User: The target is a maltogenic amylase-like C-terminal domain-containing protein from Bacillales: MFYYYKKLIELRKQNEIIVYGTYELILEDDEEIYAFTRTLGEDKVLVICNFTNNSPTFNLPKDIDFTSTELLISNYETKQNEDISKIVLKPYEARVYRLKK

The starting minibinder is: DEELERILEMLSIAFVAATGGRGSPESEEAAEVLVRRFENLLDSVPDDIAEAAREHLEEAIELDREERELQ

This is the structural model for those sequences.
């Protein structure tokens, strides 16, 4: 786990949006999914975390606009081109996407 | 334990992504939300898993502090 965390710190250093992007909590009433965005200019990062041993469905808020996505981080083997509008999350699954407007 | 490994990976991702900002009121709010989610998680898992997750978070906080000091 030590090397996993160090790898994440390096990724954060390489992505200034994670450091300086404006934080906004989404799905705030969801007791299972912890999700938020960070916005810097026209770039957005979406963070999705399932804090449970269940398989909840993440539904992307419709006010989040983008033309393309890039998977930056996942703790499962996740496909790059998976549609993010509706995701059935695995137990304790976390994903970080870069969204381009 | 696969469950514990997934928990620790998820917490590491959440922590790194949520604590990347400056010490602004917005950054403090983000940290408070994460802490509440973490505490709820600790209440929902067996005690040995909760102990391991808390220990991991404490190590992650110390490592993050050290990395910021080297900048």
């Amino acid at each position: 786990m030590f090397y996993y965390y160090k790898k994440l710190i390096e990724l954060r250093k390489q992505n200034e949006i994670i450091v300086y992007g404006t934080y906004e909590l989404i799905l705030e009433d969801d007791e299972e999914i912890y999700a938020f965005t960070r916005t810097l200019g026209e770039d957005k990062v979406l963070v999705i975390c399932n804090f449970t041993n269940n398989s909840p469905t993440f539904n992307l808020p419709k006010d989040i606009d983008f033309t393309s996505t890039e998977l930056l981080i996942s703790n499962y083997e996740t496909k790059q081109n998976e549609d993010i509008s509706k995701i059935v999350l695995k137990p304790y699954e976390a994903r970080v996407y870069r969204l381009k407007k | 334990d696969e469950e514990l490994e997934r928990i620790l990976e998820m917490l590491s991702i959440a922590f790194v992504a949520a604590t990347g900002g400056r010490g602004s009121p917005e950054s403090e709010e983000a940290a408070e939300v994460l802490v509440r989610r973490f505490e709820n998680l600790l209440d929902s898992v067996p005690d040995d898993i909760a102990e391991a997750a808390r220990e991991h978070l404490e190590e992650a906080i110390e490592l993050d502090r050290e990395e910021r000091e080297l900048q």

Where do they meet?

Advisor: Binder helix 1 lies across a largely hydrophobic site that includes target Tyr4, Phe36, Phe51, Ile73, Tyr92 and Ala94. Helix 2 covers target Tyr23 and Tyr34, while helix 3 faces target Tyr5, Arg12 and Lys13. All structures and binding effects here are computed, not measured.

User: Is swapping the binder to phenylalanine in place of Glu3 and tyrosine in place of Arg68 beneficial, detrimental or neutral?

Advisor: Neutral, as predicted, so the starting sequence remains the working design. Phe3 trades a hydrogen bond to target Tyr92 for packing against Asn53 and Tyr92. Tyr68 removes a positive charge near target Arg12 but finds no lasting contact.

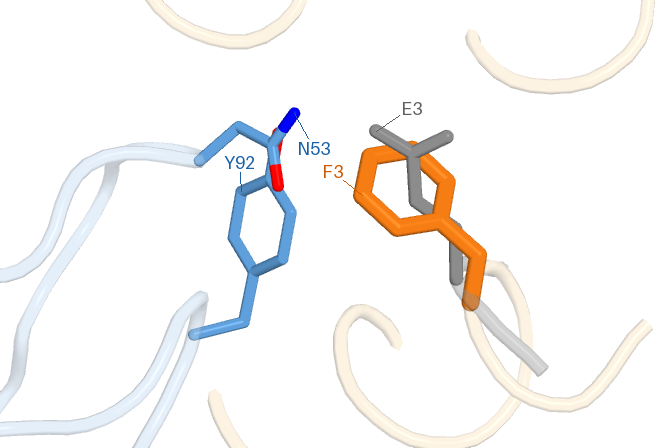
Phenylalanine (orange) in place of Glu3 (gray), with target Asn53 and Tyr92 (blue). The close-ups each come from a single predicted structure, whose polar contacts are dashed; the text goes by what most predictions agree on, which may be fewer bonds.

User: What do leucine in place of Glu26 and aspartate in place of Glu67 do to binding?

Advisor: They strengthen predicted binding, and this becomes the working design. Loop residue Leu26 still touches target Tyr23 but loses the backbone hydrogen bond. Asp67 forms salt bridges with both target Arg12 and Lys13, where glutamate paired only with Lys13. That may explain the gain, though neither swap is isolated.

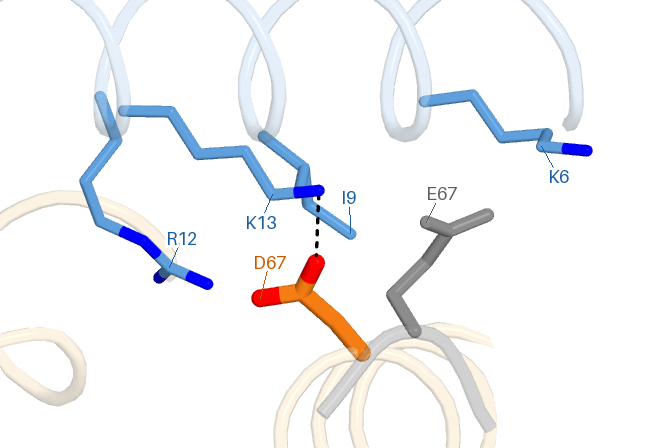
Aspartate in place of Glu67, with target Ile9, Arg12 and Lys13.

User: Are lysine in place of Leu8 and isoleucine in place of Ala60 expected to increase affinity?

Advisor: No, a decrease is expected. Lys8 still meets target Met1, and Ile60 still meets target Tyr5. Added charge or bulk might suit these nonpolar contacts poorly, but the unchanged partners leave the cause unclear.

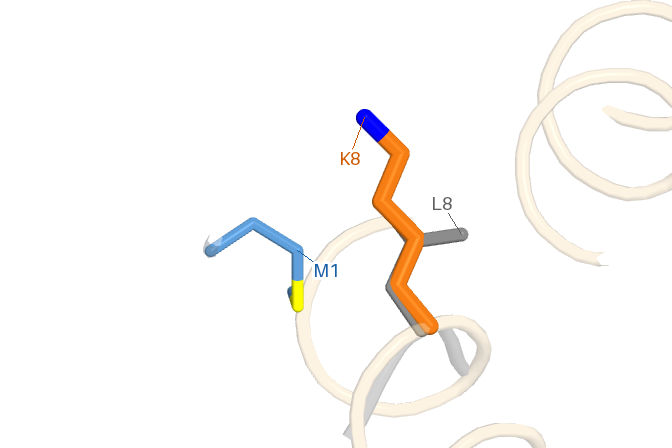
Lysine in place of Leu8, with target Met1.

User: Would you keep or drop the variant with glutamate in place of Leu26 and histidine in place of Arg37?

Advisor: Keep it as the working design; predicted binding improves. The restored Glu26 now forms a salt bridge with target Arg38. His37, on helix 2, retains arginine's hydrogen bonds to the backbone of target Asp30 and Ile33, and adds packing against Glu32 and Ile33. Either swap could contribute.

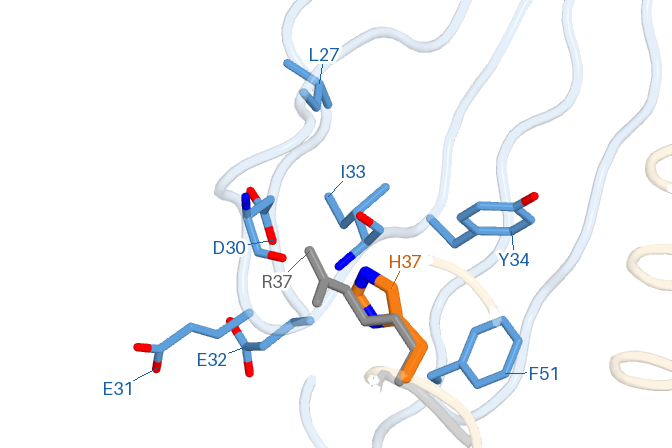
Histidine in place of Arg37, with target Asp30 through Tyr34 and Phe51.

User: How would you label threonine in place of Ser12 with phenylalanine in place of Ile13?

Advisor: Strongly detrimental in the prediction. Thr12 exchanges target Tyr5 for Leu8. Phe13 keeps isoleucine's partners, target Ile73, Asn75 and Ala94, and adds Leu8 and Ser74. Binder Val16 loses its backbone hydrogen bond to target Arg12, suggesting that extra bulk unsettles helix 1.

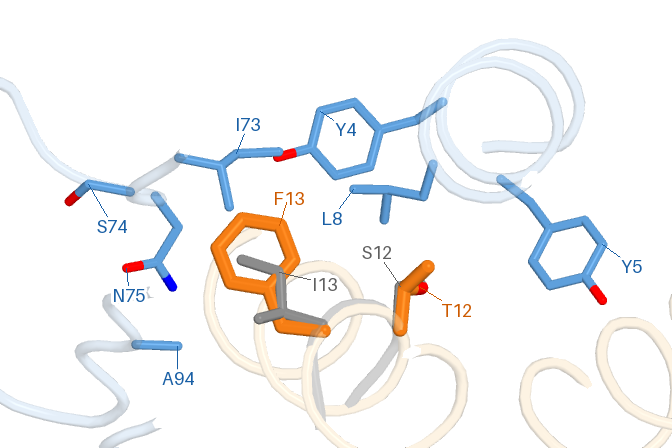
Threonine in place of Ser12 and phenylalanine in place of Ile13, with target Tyr4, Leu8, Ile73 and Ala94.

User: What does phenylalanine in place of Ile13 do alongside isoleucine in place of Leu34?

Advisor: The pair greatly weakens modelled binding. Ile34 packs against target Tyr34 as leucine did. Phe13 again touches more residues, while binder Ser12, Phe15 and Val16 each lose a contact, so the ring may be crowding the site.

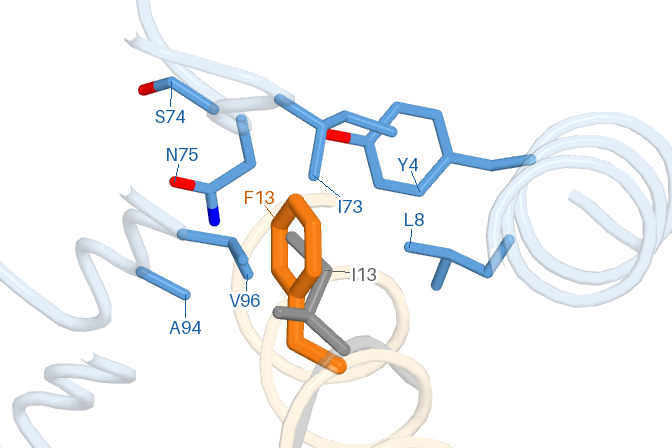
Phenylalanine in place of Ile13, with target Tyr4, Leu8, Ile73 and Ala94.

User: Should histidine in place of Glu3 and tryptophan in place of Leu41 raise affinity?

Advisor: No, a large decrease is expected. His3 gains a hydrogen bond to target Asn53. Trp41 keeps leucine's contacts with target Phe51 and Tyr92, adding a hydrogen bond to the latter. Binder Ala14 loses target Phe51, perhaps because the larger ring disturbs nearby packing.

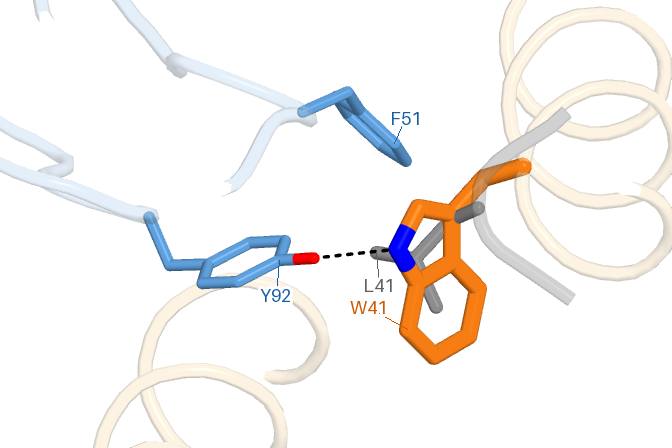
Tryptophan in place of Leu41, with target Phe51 and Tyr92.

User: Keep or drop phenylalanine in place of Ile13 with methionine in place of Ala17?

Advisor: Drop it; predicted binding suffers badly. Met17 extends beyond alanine's partners, target Phe36 and Val47, to Ile18 and Val96, which Phe13 also touches. Binder Ser12 loses target Tyr4 and Tyr5. The two larger side chains plausibly overfill this stretch.

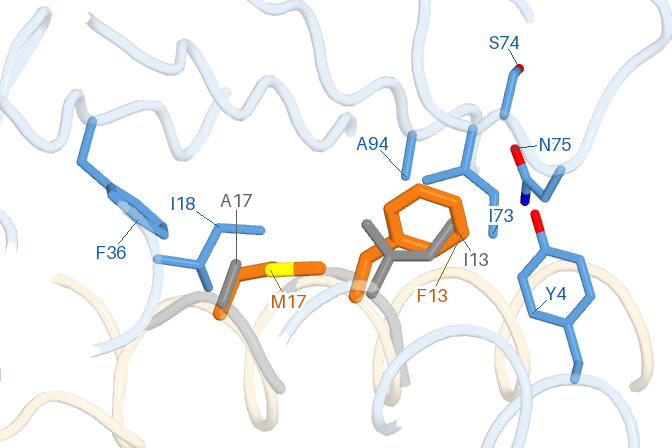
Phenylalanine in place of Ile13 and methionine in place of Ala17, with target Ile18, Phe36, Ile73 and Ala94.

User: Which label fits asparagine in place of Met10 with leucine in place of Glu29?

Advisor: Detrimental, by prediction. Asn10 hydrogen-bonds to the backbone of target Asn50 and Tyr92 but gives up methionine's packing against Cys49 and Phe51. Leu29 keeps target Leu25 and adds Glu28. The polar bonds probably cannot repay the lost hydrophobic contact.

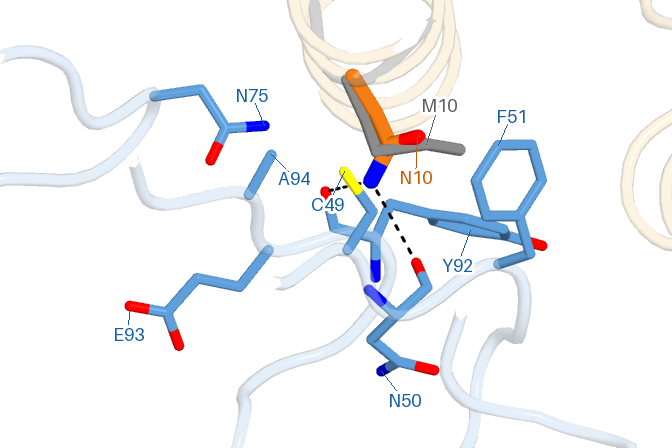
Asparagine in place of Met10, with target Cys49, Asn50, Phe51 and Tyr92.

User: What happens to binding with valine in place of Ile13 and proline in place of Glu29?

Advisor: It is predicted to weaken sharply. The shorter Val13 keeps target Ala94 and gains Leu8, but loses Ile73 and Asn75. Pro29 leaves target Leu25 and may distort helix 2, since proline cannot donate a backbone hydrogen bond.

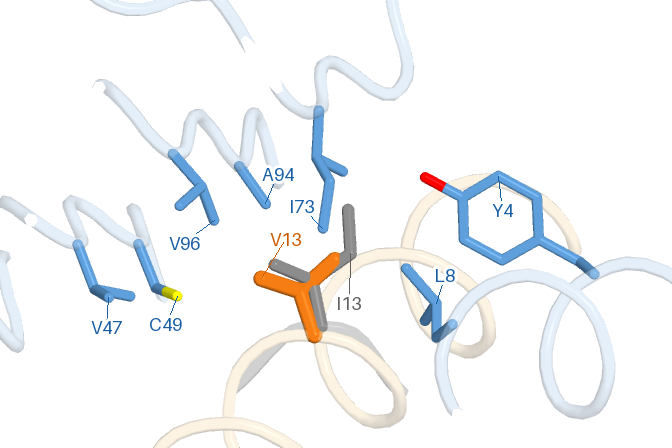
Valine in place of Ile13, with target Leu8, Ile73 and Ala94.

User: Is affinity expected to rise with tyrosine in place of Ala14 and arginine in place of Ala30?

Advisor: No, it is expected to fall steeply. Tyr14 meets target Tyr34 and Phe36 instead of Phe51, while Arg30 stays against target Tyr23. Binder Ala18 loses its backbone hydrogen bond to target Arg38, hinting that larger residues hinder close approach.

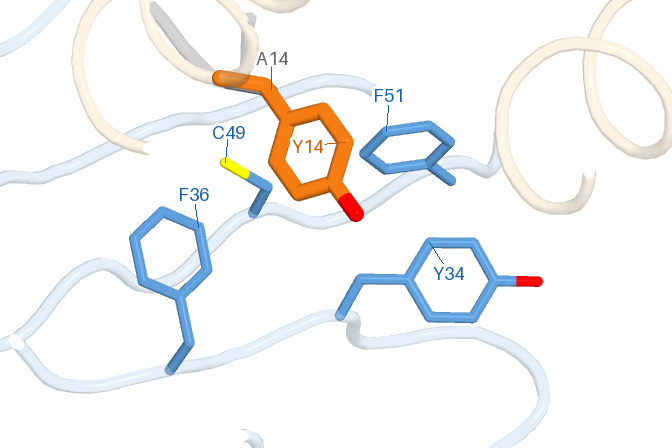
Tyrosine in place of Ala14, with target Tyr34, Phe36 and Phe51.

User: Would you keep phenylalanine in place of Leu41 with serine in place of Asp64?

Advisor: Drop it; modelled binding suffers greatly. Phe41 retains target Tyr92 but loses Phe51. Ser64, short and uncharged, forfeits aspartate's hydrogen bond to target Tyr5 and salt bridge with Arg12. Both losses could matter.

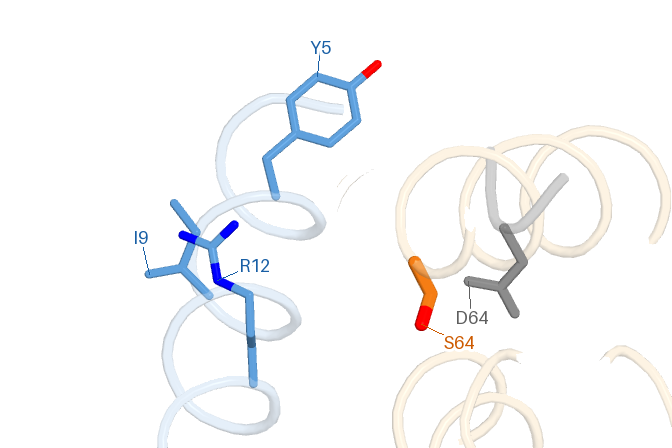
Serine in place of Asp64, with target Tyr5, Ile9 and Arg12.

User: How would you class tryptophan in place of Phe15 with proline in place of Ala60?

Advisor: As strongly detrimental to predicted binding. Both original residues rest against target Tyr5. Trp15 no longer does, and Pro60 keeps the contact but may bend helix 3.

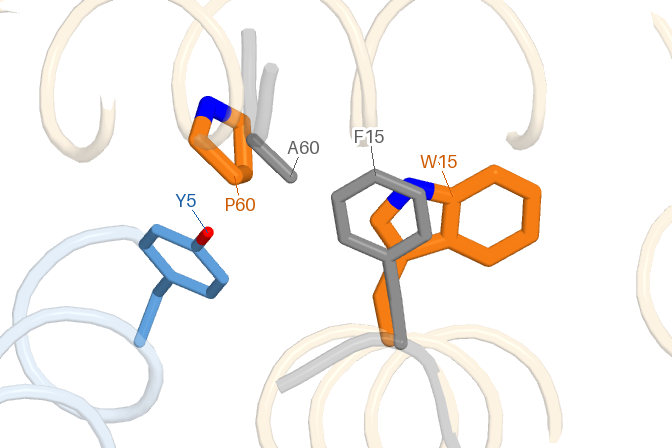
Tryptophan in place of Phe15 and proline in place of Ala60, with target Tyr5.

User: What do lysine in place of His37 and tyrosine in place of Phe38 do?

Advisor: They weaken computed binding. Lys37 loses the hydrogen bond to target Ile33's backbone and the packing against Glu31 and Glu32. Position 38 only grazes target Phe51 with either ring, making lysine the likelier cause.

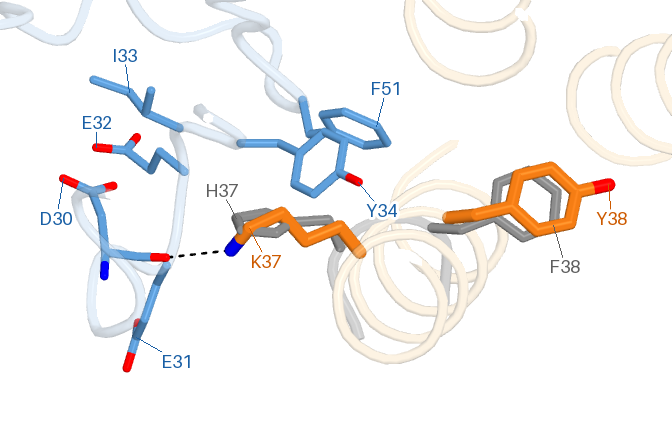
Lysine in place of His37 and tyrosine in place of Phe38, with target Asp30 through Tyr34 and Phe51.

User: Would phenylalanine in place of His37 and serine in place of Asp64 increase affinity?

Advisor: No, a decrease is expected. Phe37 preserves histidine's packing, but its ring cannot hydrogen-bond to the backbone of target Asp30 or Ile33. Ser64 again loses target Tyr5 and Arg12. Missing polar interactions at either position may be responsible.

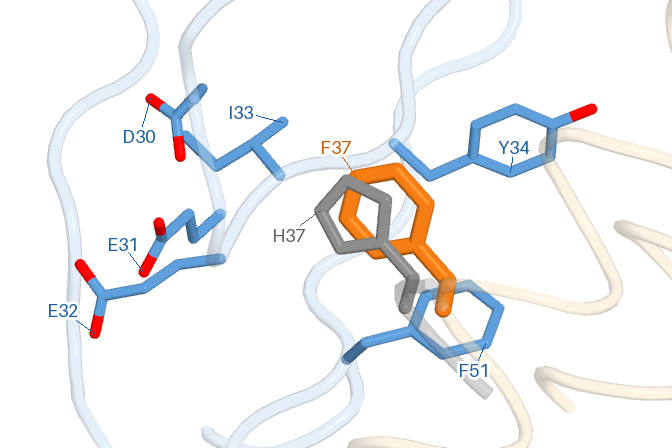
Phenylalanine in place of His37, with target Asp30 through Tyr34 and Phe51.

User: Keep or drop isoleucine in place of Val16 with proline in place of Ala17?

Advisor: Drop it; predicted binding falls markedly. Ile16 keeps target Tyr5 and Leu8 but loses Ile9 and Arg12, including the backbone hydrogen bond. Pro17 loses target Val47 and may deform helix 1.

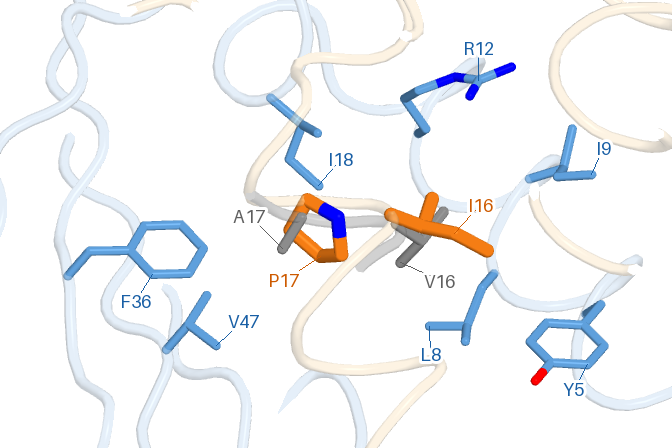
Isoleucine in place of Val16 and proline in place of Ala17, with target Ile9, Arg12, Phe36 and Val47.

User: Which design comes out best?

Advisor: The working design, with histidine in place of Arg37, aspartate in place of Glu67, and Glu26 restored. It is predicted to bind far better than the start: DEELERILEMLSIAFVAATGGRGSPESEEAAEVLVRHFENLLDSVPDDIAEAAREHLEEAIELDREDRELQ

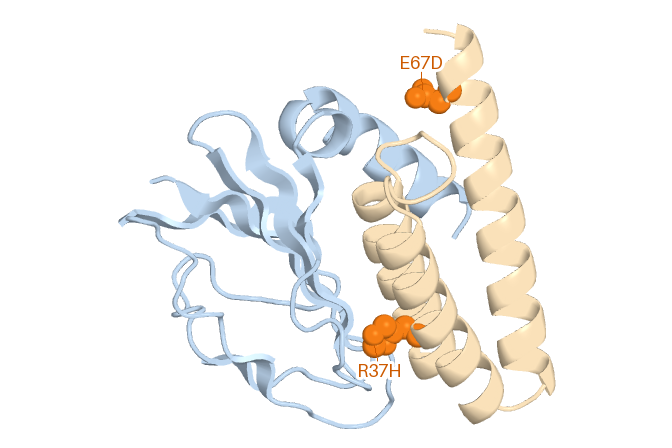
The final complex, with the target pale blue, the binder pale orange and side chains differing from the start as orange spheres.

User: What does this target want from a binder?

Advisor: The predictions favor a closely fitted hydrophobic helix 1: Met10 against target Cys49 and Phe51, Ile13 against target Ile73 and Ala94, Phe15 and Val16 against target Tyr5, and small alanines at 14 and 17. On helix 2, they favor Leu41 against target Phe51 and Tyr92, and histidine at 37, which both packs and hydrogen-bonds. Acidic residues at binder positions 26, 64 and 67 complement target Arg38, Arg12 and Lys13.

They disfavor aromatics at 13, 14 and 41, shortening Ile13, a polar residue at 10, serine at 64 and prolines within helices, even when new contacts appear. Because the swaps come in pairs, each single-position preference remains an inference.